User: I have a nanobody designed against the thiamine biosynthesis protein ThiS from Saccharospirillaceae.

Target: MVTVSFTENLQKHLRCDAVTVKPGTLDEVLAQVFEDYPSLAGYVLDDQGELRKHVMLAIDQQLVQGALPRGQRLDQGSRLHIMQALSGG

Starting design: QVQLVESGGGLVQAGGSLRLSCAASGFTLPPIEMAWFRRAPGKEREFVAAIDLSLDIPFYTDSVKGRFTISRDHAKNTVSLQMNSLRPEDTAVYYCATLGAGDDSAYWGQGTRVTVSA

Modelled complex:
């Protein structure tokens, strides 16, 4: 299983909790998260399906930079961590 | 009166190491997240590393992963950045930052200068 977690302030604002989902590509992992919390899709992704500027993602301790790596696989035991961006002030 | 104070910057030769510290004070509630950013001369501030203080989960930008380690000291309310295998392109002012606990405001330190000579 893949663990999807959120910083505490996002859990409060978005009223969501950590979930465990099936391994797969980042797209497949996010789709499972959005099934549990449909309103998250608009907060996390823009109209082009890219990460919004106020959100950061990390896969197994590595920050996602640039285009969202939709096909990157998250294996059994991986963690996807979602947090509020601090860049730009 | 929240304050973040960075320390540990200095001049070091390429391949060397430095350890930066960020001391946080004045918070009514514990900070949620602490991060390091850096600004090289003539460039915009860029993310370096962060740690989620609730889960103790560190995160790194690509260019520093494997070389830098962010950690926290629960007893001293400090976060450190161990910087190994330093390169001249790591030369920058390093800032710590945190997301405020009680009002969700971000707080920034004044910065500490790191210079890596060839």

How does it sit on the target?

Reply: Its CDR2 and the adjoining framework form much of the interface. With each chain numbered sequentially, not by an antibody scheme, binder Y60 pairs backbone to backbone with target Q61 and L63. Binder F59 lies against target A58, Q61, H81 and M83, and binder D52 hydrogen-bonds to that same H81. Elsewhere, binder I32 meets the target's helical E8 and N9, while binder F37 and L99 reach L86 in the target's C-terminal tail. All structures and outcomes here are computed predictions, with no affinity measurements behind them.

User: What does L99K do in the binder's CDR3?

Reply: Predicted affinity is essentially unchanged, so the start remains the working design. Leucine touches target N9 and L86, whereas lysine keeps only L86. Its long aliphatic stem may stand in for leucine there.

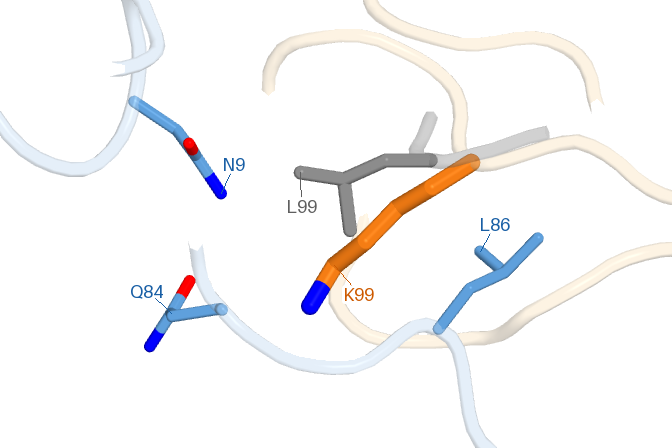
L99K near target N9, Q84 and L86, with the old side chain gray, the new one orange and target residues blue. Throughout, dashed lines are the polar contacts of just the one model drawn; the description keeps to bonds found in a majority of the models.

User: And I32K together with P58N?

Reply: The pair underperforms in silico and is dropped. In the working design, I32 rests against target E8 and N9, and P58 against target Q61. The variant has no reliable placement, so its contacts are unknown. Losing either a hydrophobic side chain in CDR1 or proline's stiffness in CDR2 could be responsible.

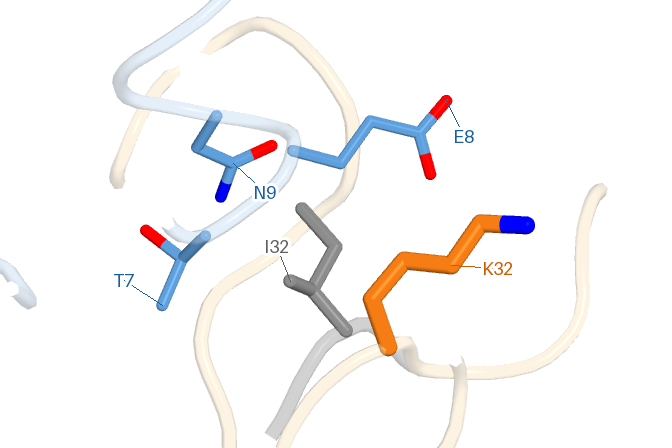
The I32K substitution beside target T7, E8 and N9.

User: How does D52T fare in CDR2?

Reply: It is strongly disfavored by the calculation. Aspartate lies against and hydrogen-bonds to H81 on a target strand, and with threonine no dependable binding arrangement emerges. A neutral, branched side chain probably cannot reproduce the carboxylate's interaction with the histidine ring.

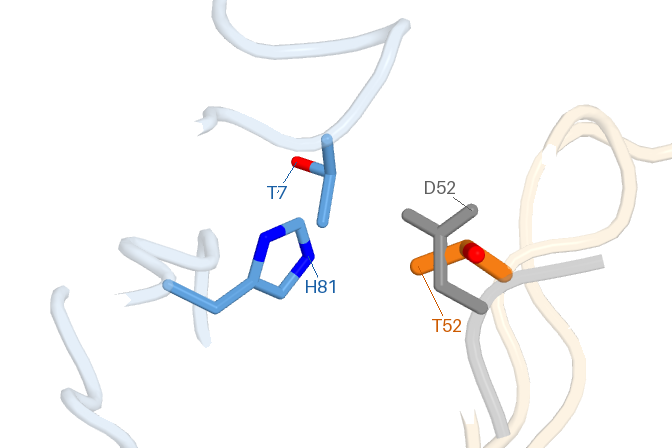
D52T with target T7 and H81.

User: What about D52E combined with I32M?

Reply: Predicted affinity decreases sharply. The original residues meet target H81 and the E8–N9 patch, respectively, but the variant cannot be positioned with confidence. Glutamate keeps the charge and may simply be too long, although the methionine could also contribute. Neither is kept.

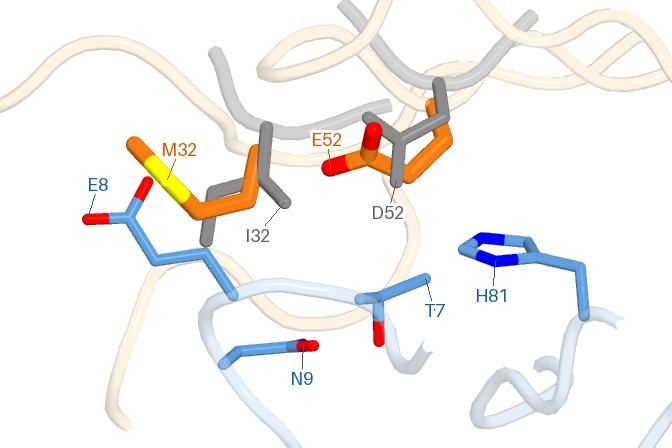
D52E and I32M with target T7, E8, N9 and H81.

User: What happens with I57F, in CDR2?

Reply: It outperforms the start in silico and becomes the working design. Isoleucine touches only target R79, while phenylalanine spreads across target D60, Q61, R79 and H81. The broad ring seems to cover this junction of strand and loop more fully, since even polar residues offer flat or aliphatic surfaces. Its neighbors adjust: binder P58 leaves target Q61, and binder F59 trades target H81 for L63.

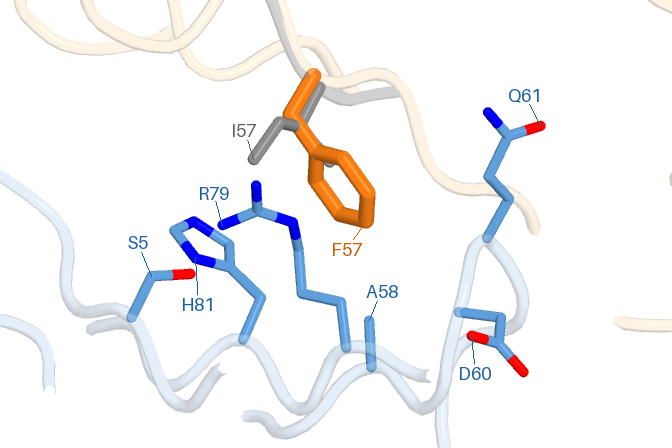
I57F among target S5, A58, D60, Q61, R79 and H81.

User: With F57 in place, what does L99F do?

Reply: It is about level by the score, so leucine stays. The ring extends the contact from target L86 to Q84 and A85 as well, while binder D104 loses a hydrogen bond to target N9. These changes may offset each other.

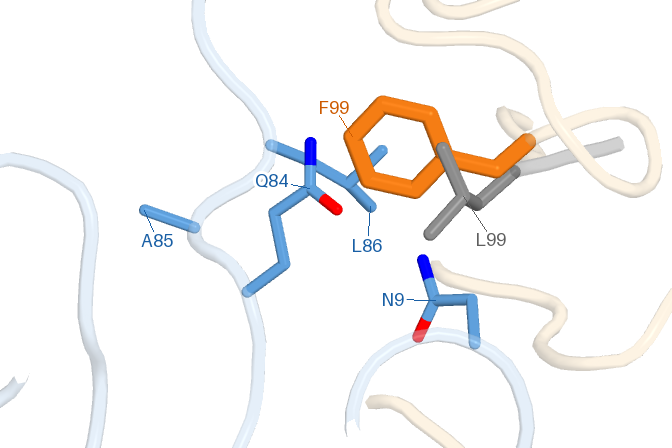
L99F beside target N9, Q84, A85 and L86.

User: And F59P, in CDR2?

Reply: This substitution is predicted to destabilize the complex. Proline retains target A58, Q61 and L63 but misses M83, which phenylalanine reaches. The binder also shifts, bringing its E33 against target T7 and E8, while its D52 no longer nestles against target H81. A small proline ring probably cannot fill the aromatic side chain's space, and it may strain the backbone beside binder Y60.

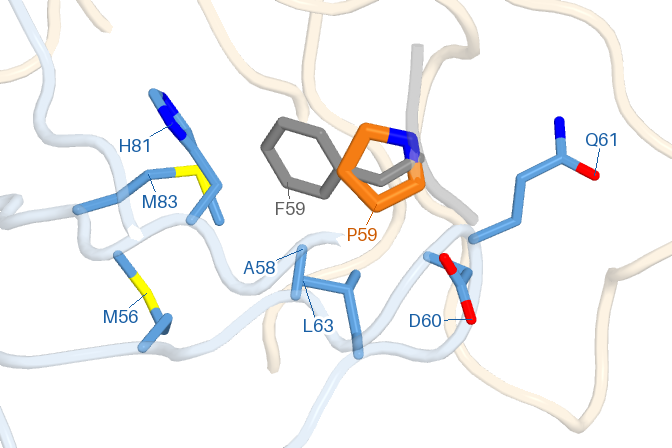
F59P with target M56, A58, D60, Q61, L63, H81 and M83.

User: How about F59N?

Reply: It is far inferior to the working design by the score. Phenylalanine covers target A58, Q61, L63 and M83, whereas the asparagine variant yields no trustworthy complex. A short polar amide is likely a poor partner for this mostly hydrophobic patch, and F59 stays.

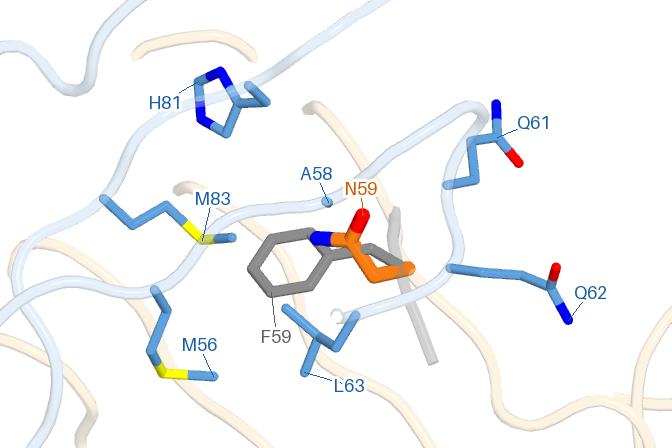
F59N with target M56, A58, Q61, Q62, L63, H81 and M83.

User: What does F57N give?

Reply: It gives a large decrease in predicted affinity. The ring that spans target D60, Q61, R79 and H81 is gone, and the binder's placement becomes uncertain. With phenylalanine ahead of isoleucine and asparagine far behind, this position appears to reward broad nonpolar surface despite its polar surroundings.

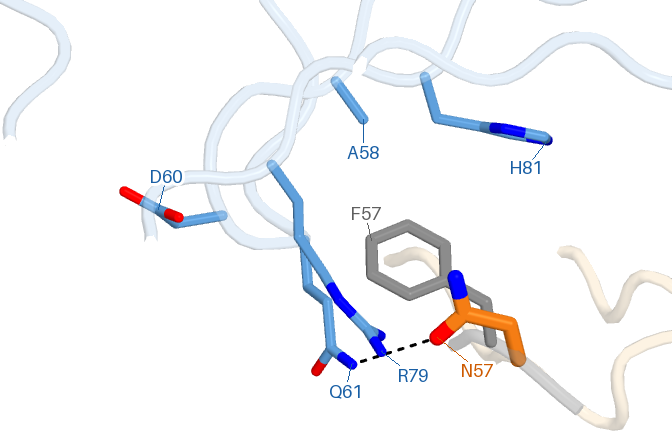
F57N near target A58, D60, Q61, R79 and H81.

User: What about G100A, in CDR3?

Reply: The calculation favors it, and A100 joins F57 in the working design. Glycine has no persistent contact, but alanine's backbone hydrogen-bonds to target N9. The backbone of binder G102 does likewise, while binder D104 gives up its bond to N9. Because the new bonds come from the main chain, the methyl group may act indirectly, restricting a flexible loop to a shape that suits the target helix.

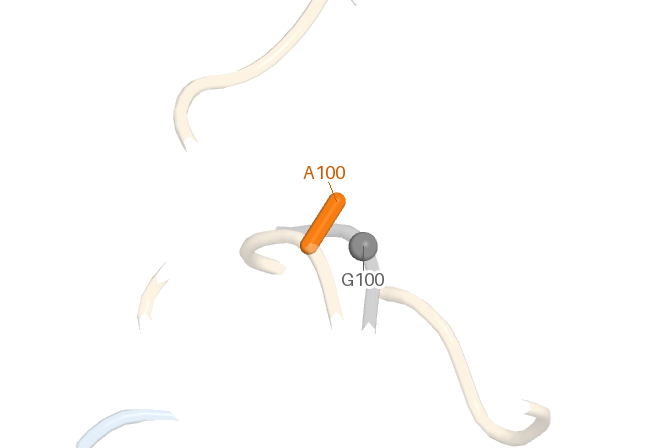
G100A, with no target residue close enough to be drawn.

User: How does L99Q compare on that background?

Reply: The calculation finds little difference, and leucine is retained. Glutamine keeps the contact with target L86 and loses the one leucine now makes with target Q84, which suggests the latter adds little.

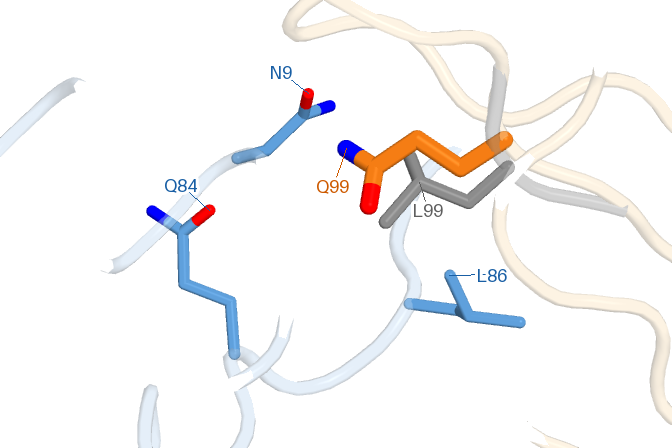
L99Q beside target N9, Q84 and L86.

User: What comes of a round with both E33L and S54N?

Reply: Predicted affinity increases, and both enter the working design. In CDR1, glutamate only grazes target T7, M56, M83 and L86, whereas leucine settles against L86. In CDR2, serine has no lasting partner, whereas asparagine hydrogen-bonds to target E8. Removing a charge from a mostly nonpolar patch and lengthening a polar side chain are both plausible gains, but this round cannot separate them.

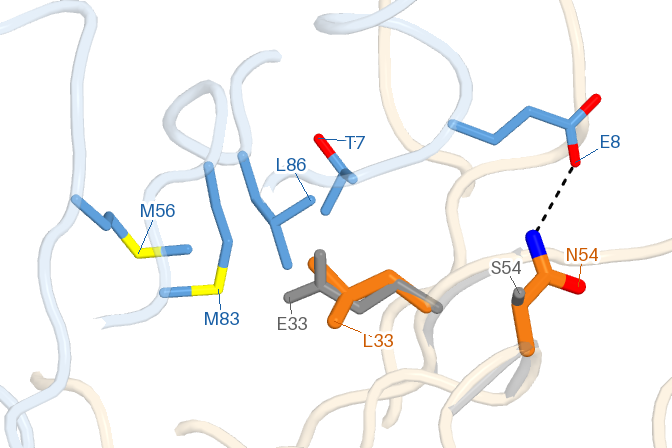
E33L and S54N with target T7, E8, M56, M83 and L86.

User: And I32H with L33Y?

Reply: Together they are inferior by the score, so neither is carried forward. Histidine touches target E8 and N9 as isoleucine does. Tyrosine keeps target L86, adds T7 and M56, and hydrogen-bonds to the target backbone at Q84 and L86. However, binder A100, G102 and D103 all lose their backbone bonds to target N9, which may outweigh the additions.

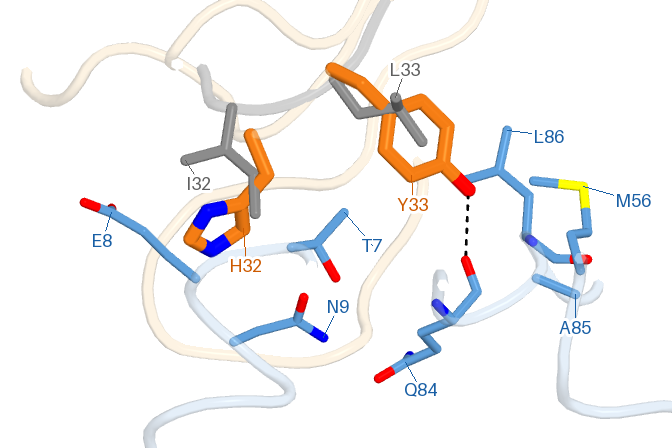
L33Y and I32H among target T7, E8, N9, M56, Q84, A85 and L86.

User: What does I32H do alone?

Reply: It also underperforms the working design in silico. Histidine again meets target E8 and N9, yet binder A100 and G102 lose their bonds to N9. The polar ring may disturb how CDR3 approaches the helix. This substitution is thus enough to cause a drop, so the previous result cannot be pinned on tyrosine.

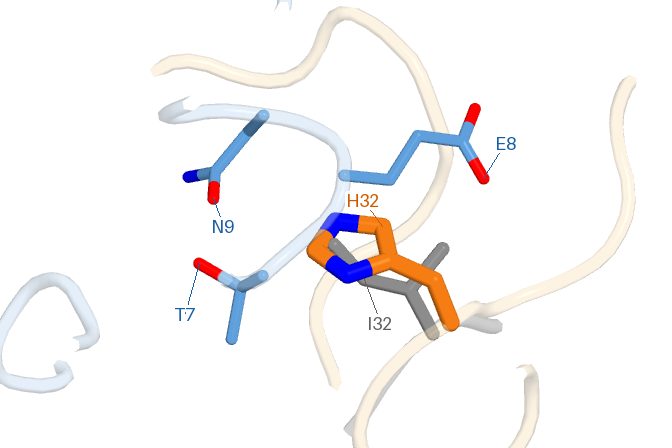
I32H beside target T7, E8 and N9.

User: How about D103H, in CDR3?

Reply: Predicted affinity holds roughly steady, and aspartate stays. Both residues hydrogen-bond to target N9 through the backbone, which probably explains why swapping the side chain matters little.

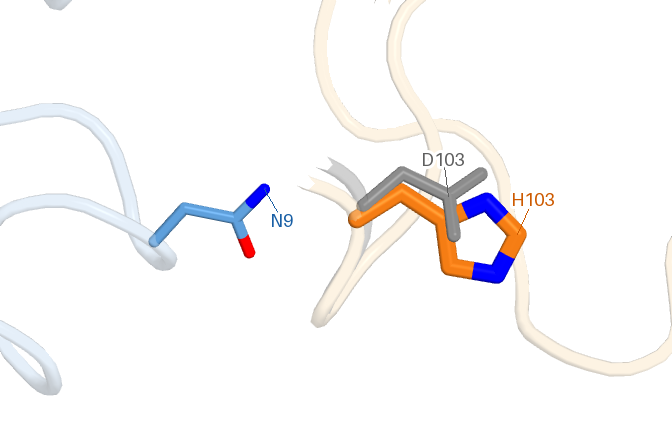
D103H with target N9.

User: What does L99K do in the present working design?

Reply: Here it is disfavored by the calculation, unlike in the starting design. Lysine keeps target L86 but loses Q84. Hydrogen bonds also disappear between binder A106 and target S87, and between binder W108 and target G88. Glutamine loses Q84 without penalty, so the likelier cost is this loosened hold on the tail's backbone. A substitution tolerated in one setting can be costly in another.

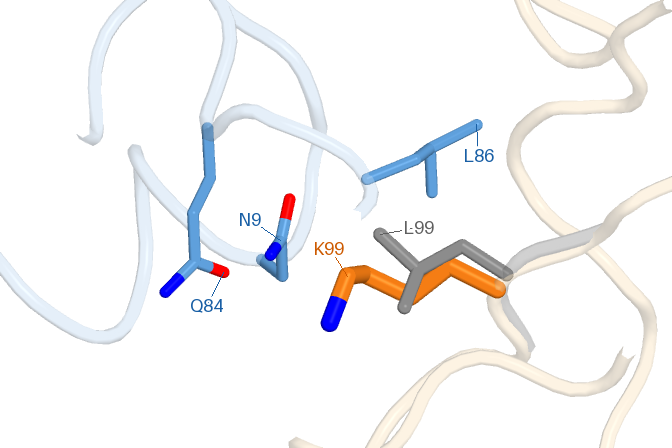
L99K near target N9, Q84 and L86.

User: And S105R, also in CDR3?

Reply: It performs about equally in silico and is not adopted. Serine only brushes target S87, and arginine finds no consistent partner, so the larger side chain probably points into solvent.

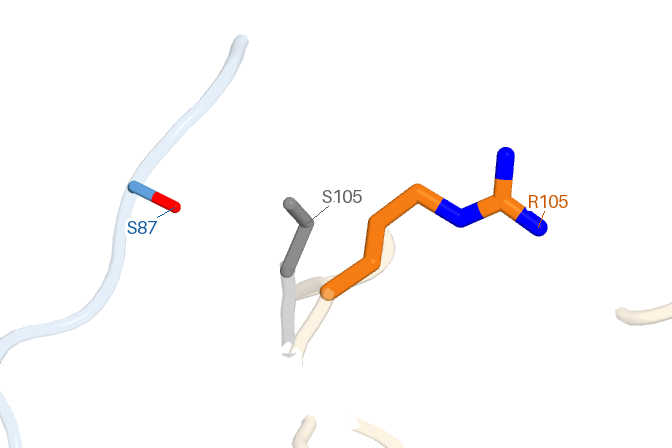
S105R with target S87.

User: What happens with L33D and D52S together?

Reply: They are predicted to destabilize the complex severely. In the working design, L33 meets target L86 and D52 bonds to target H81, but the variant has no credible docked position. It puts a charge beside a hydrophobic patch and removes the histidine's carboxylate partner, and either change could account for the loss.

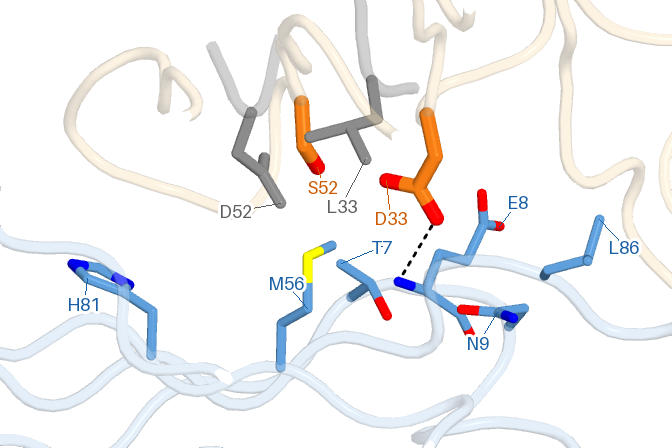
L33D and D52S with target T7, E8, N9, M56, H81 and L86.

User: Which design ranks highest overall?

Reply: The working design carrying E33L, S54N, I57F and G100A. It is far superior to the start by the score, and its interface is predicted with confidence.

Its sequence is: QVQLVESGGGLVQAGGSLRLSCAASGFTLPPILMAWFRRAPGKEREFVAAIDLNLDFPFYTDSVKGRFTISRDHAKNTVSLQMNSLRPEDTAVYYCATLAAGDDSAYWGQGTRVTVSA

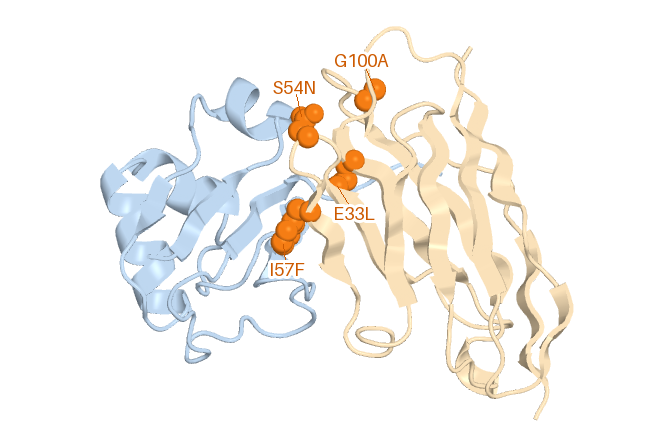
The whole final complex, with the target pale blue, the binder pale orange and the side chains that differ from the start as orange spheres.

User: So what does this target want from a binder?

Reply: In CDR2, the predictions favor aspartate at 52 facing target H81, an aromatic ring at 57 over target D60, Q61, R79 and H81, and another at 59 on target A58, L63 and M83. Beside them, binder Y60 pairs with the target backbone.

At the target's E8–N9 helix, they favor hydrophobic isoleucine at binder position 32 and alanine at 100, with the CDR3 backbone bonding to N9. Leucine at 33 against target L86 and asparagine at 54 toward target E8 are favored as a pair. Along the target's tail, binder L99 covers L86, while binder A106 and W108 hold the backbone of S87 and G88.

The predictions argue against replacing binder D52, putting small polar residues at 57 or 59, and placing proline at 59 or histidine at 32. Charges at 32 and 33 are suspect, though the evidence comes only from paired substitutions. Positions 103 and 105 tolerate the changes tried, and 99 accepts phenylalanine or glutamine, but lysine there is best avoided in the final design, where it is predicted to loosen the hold on the target's tail.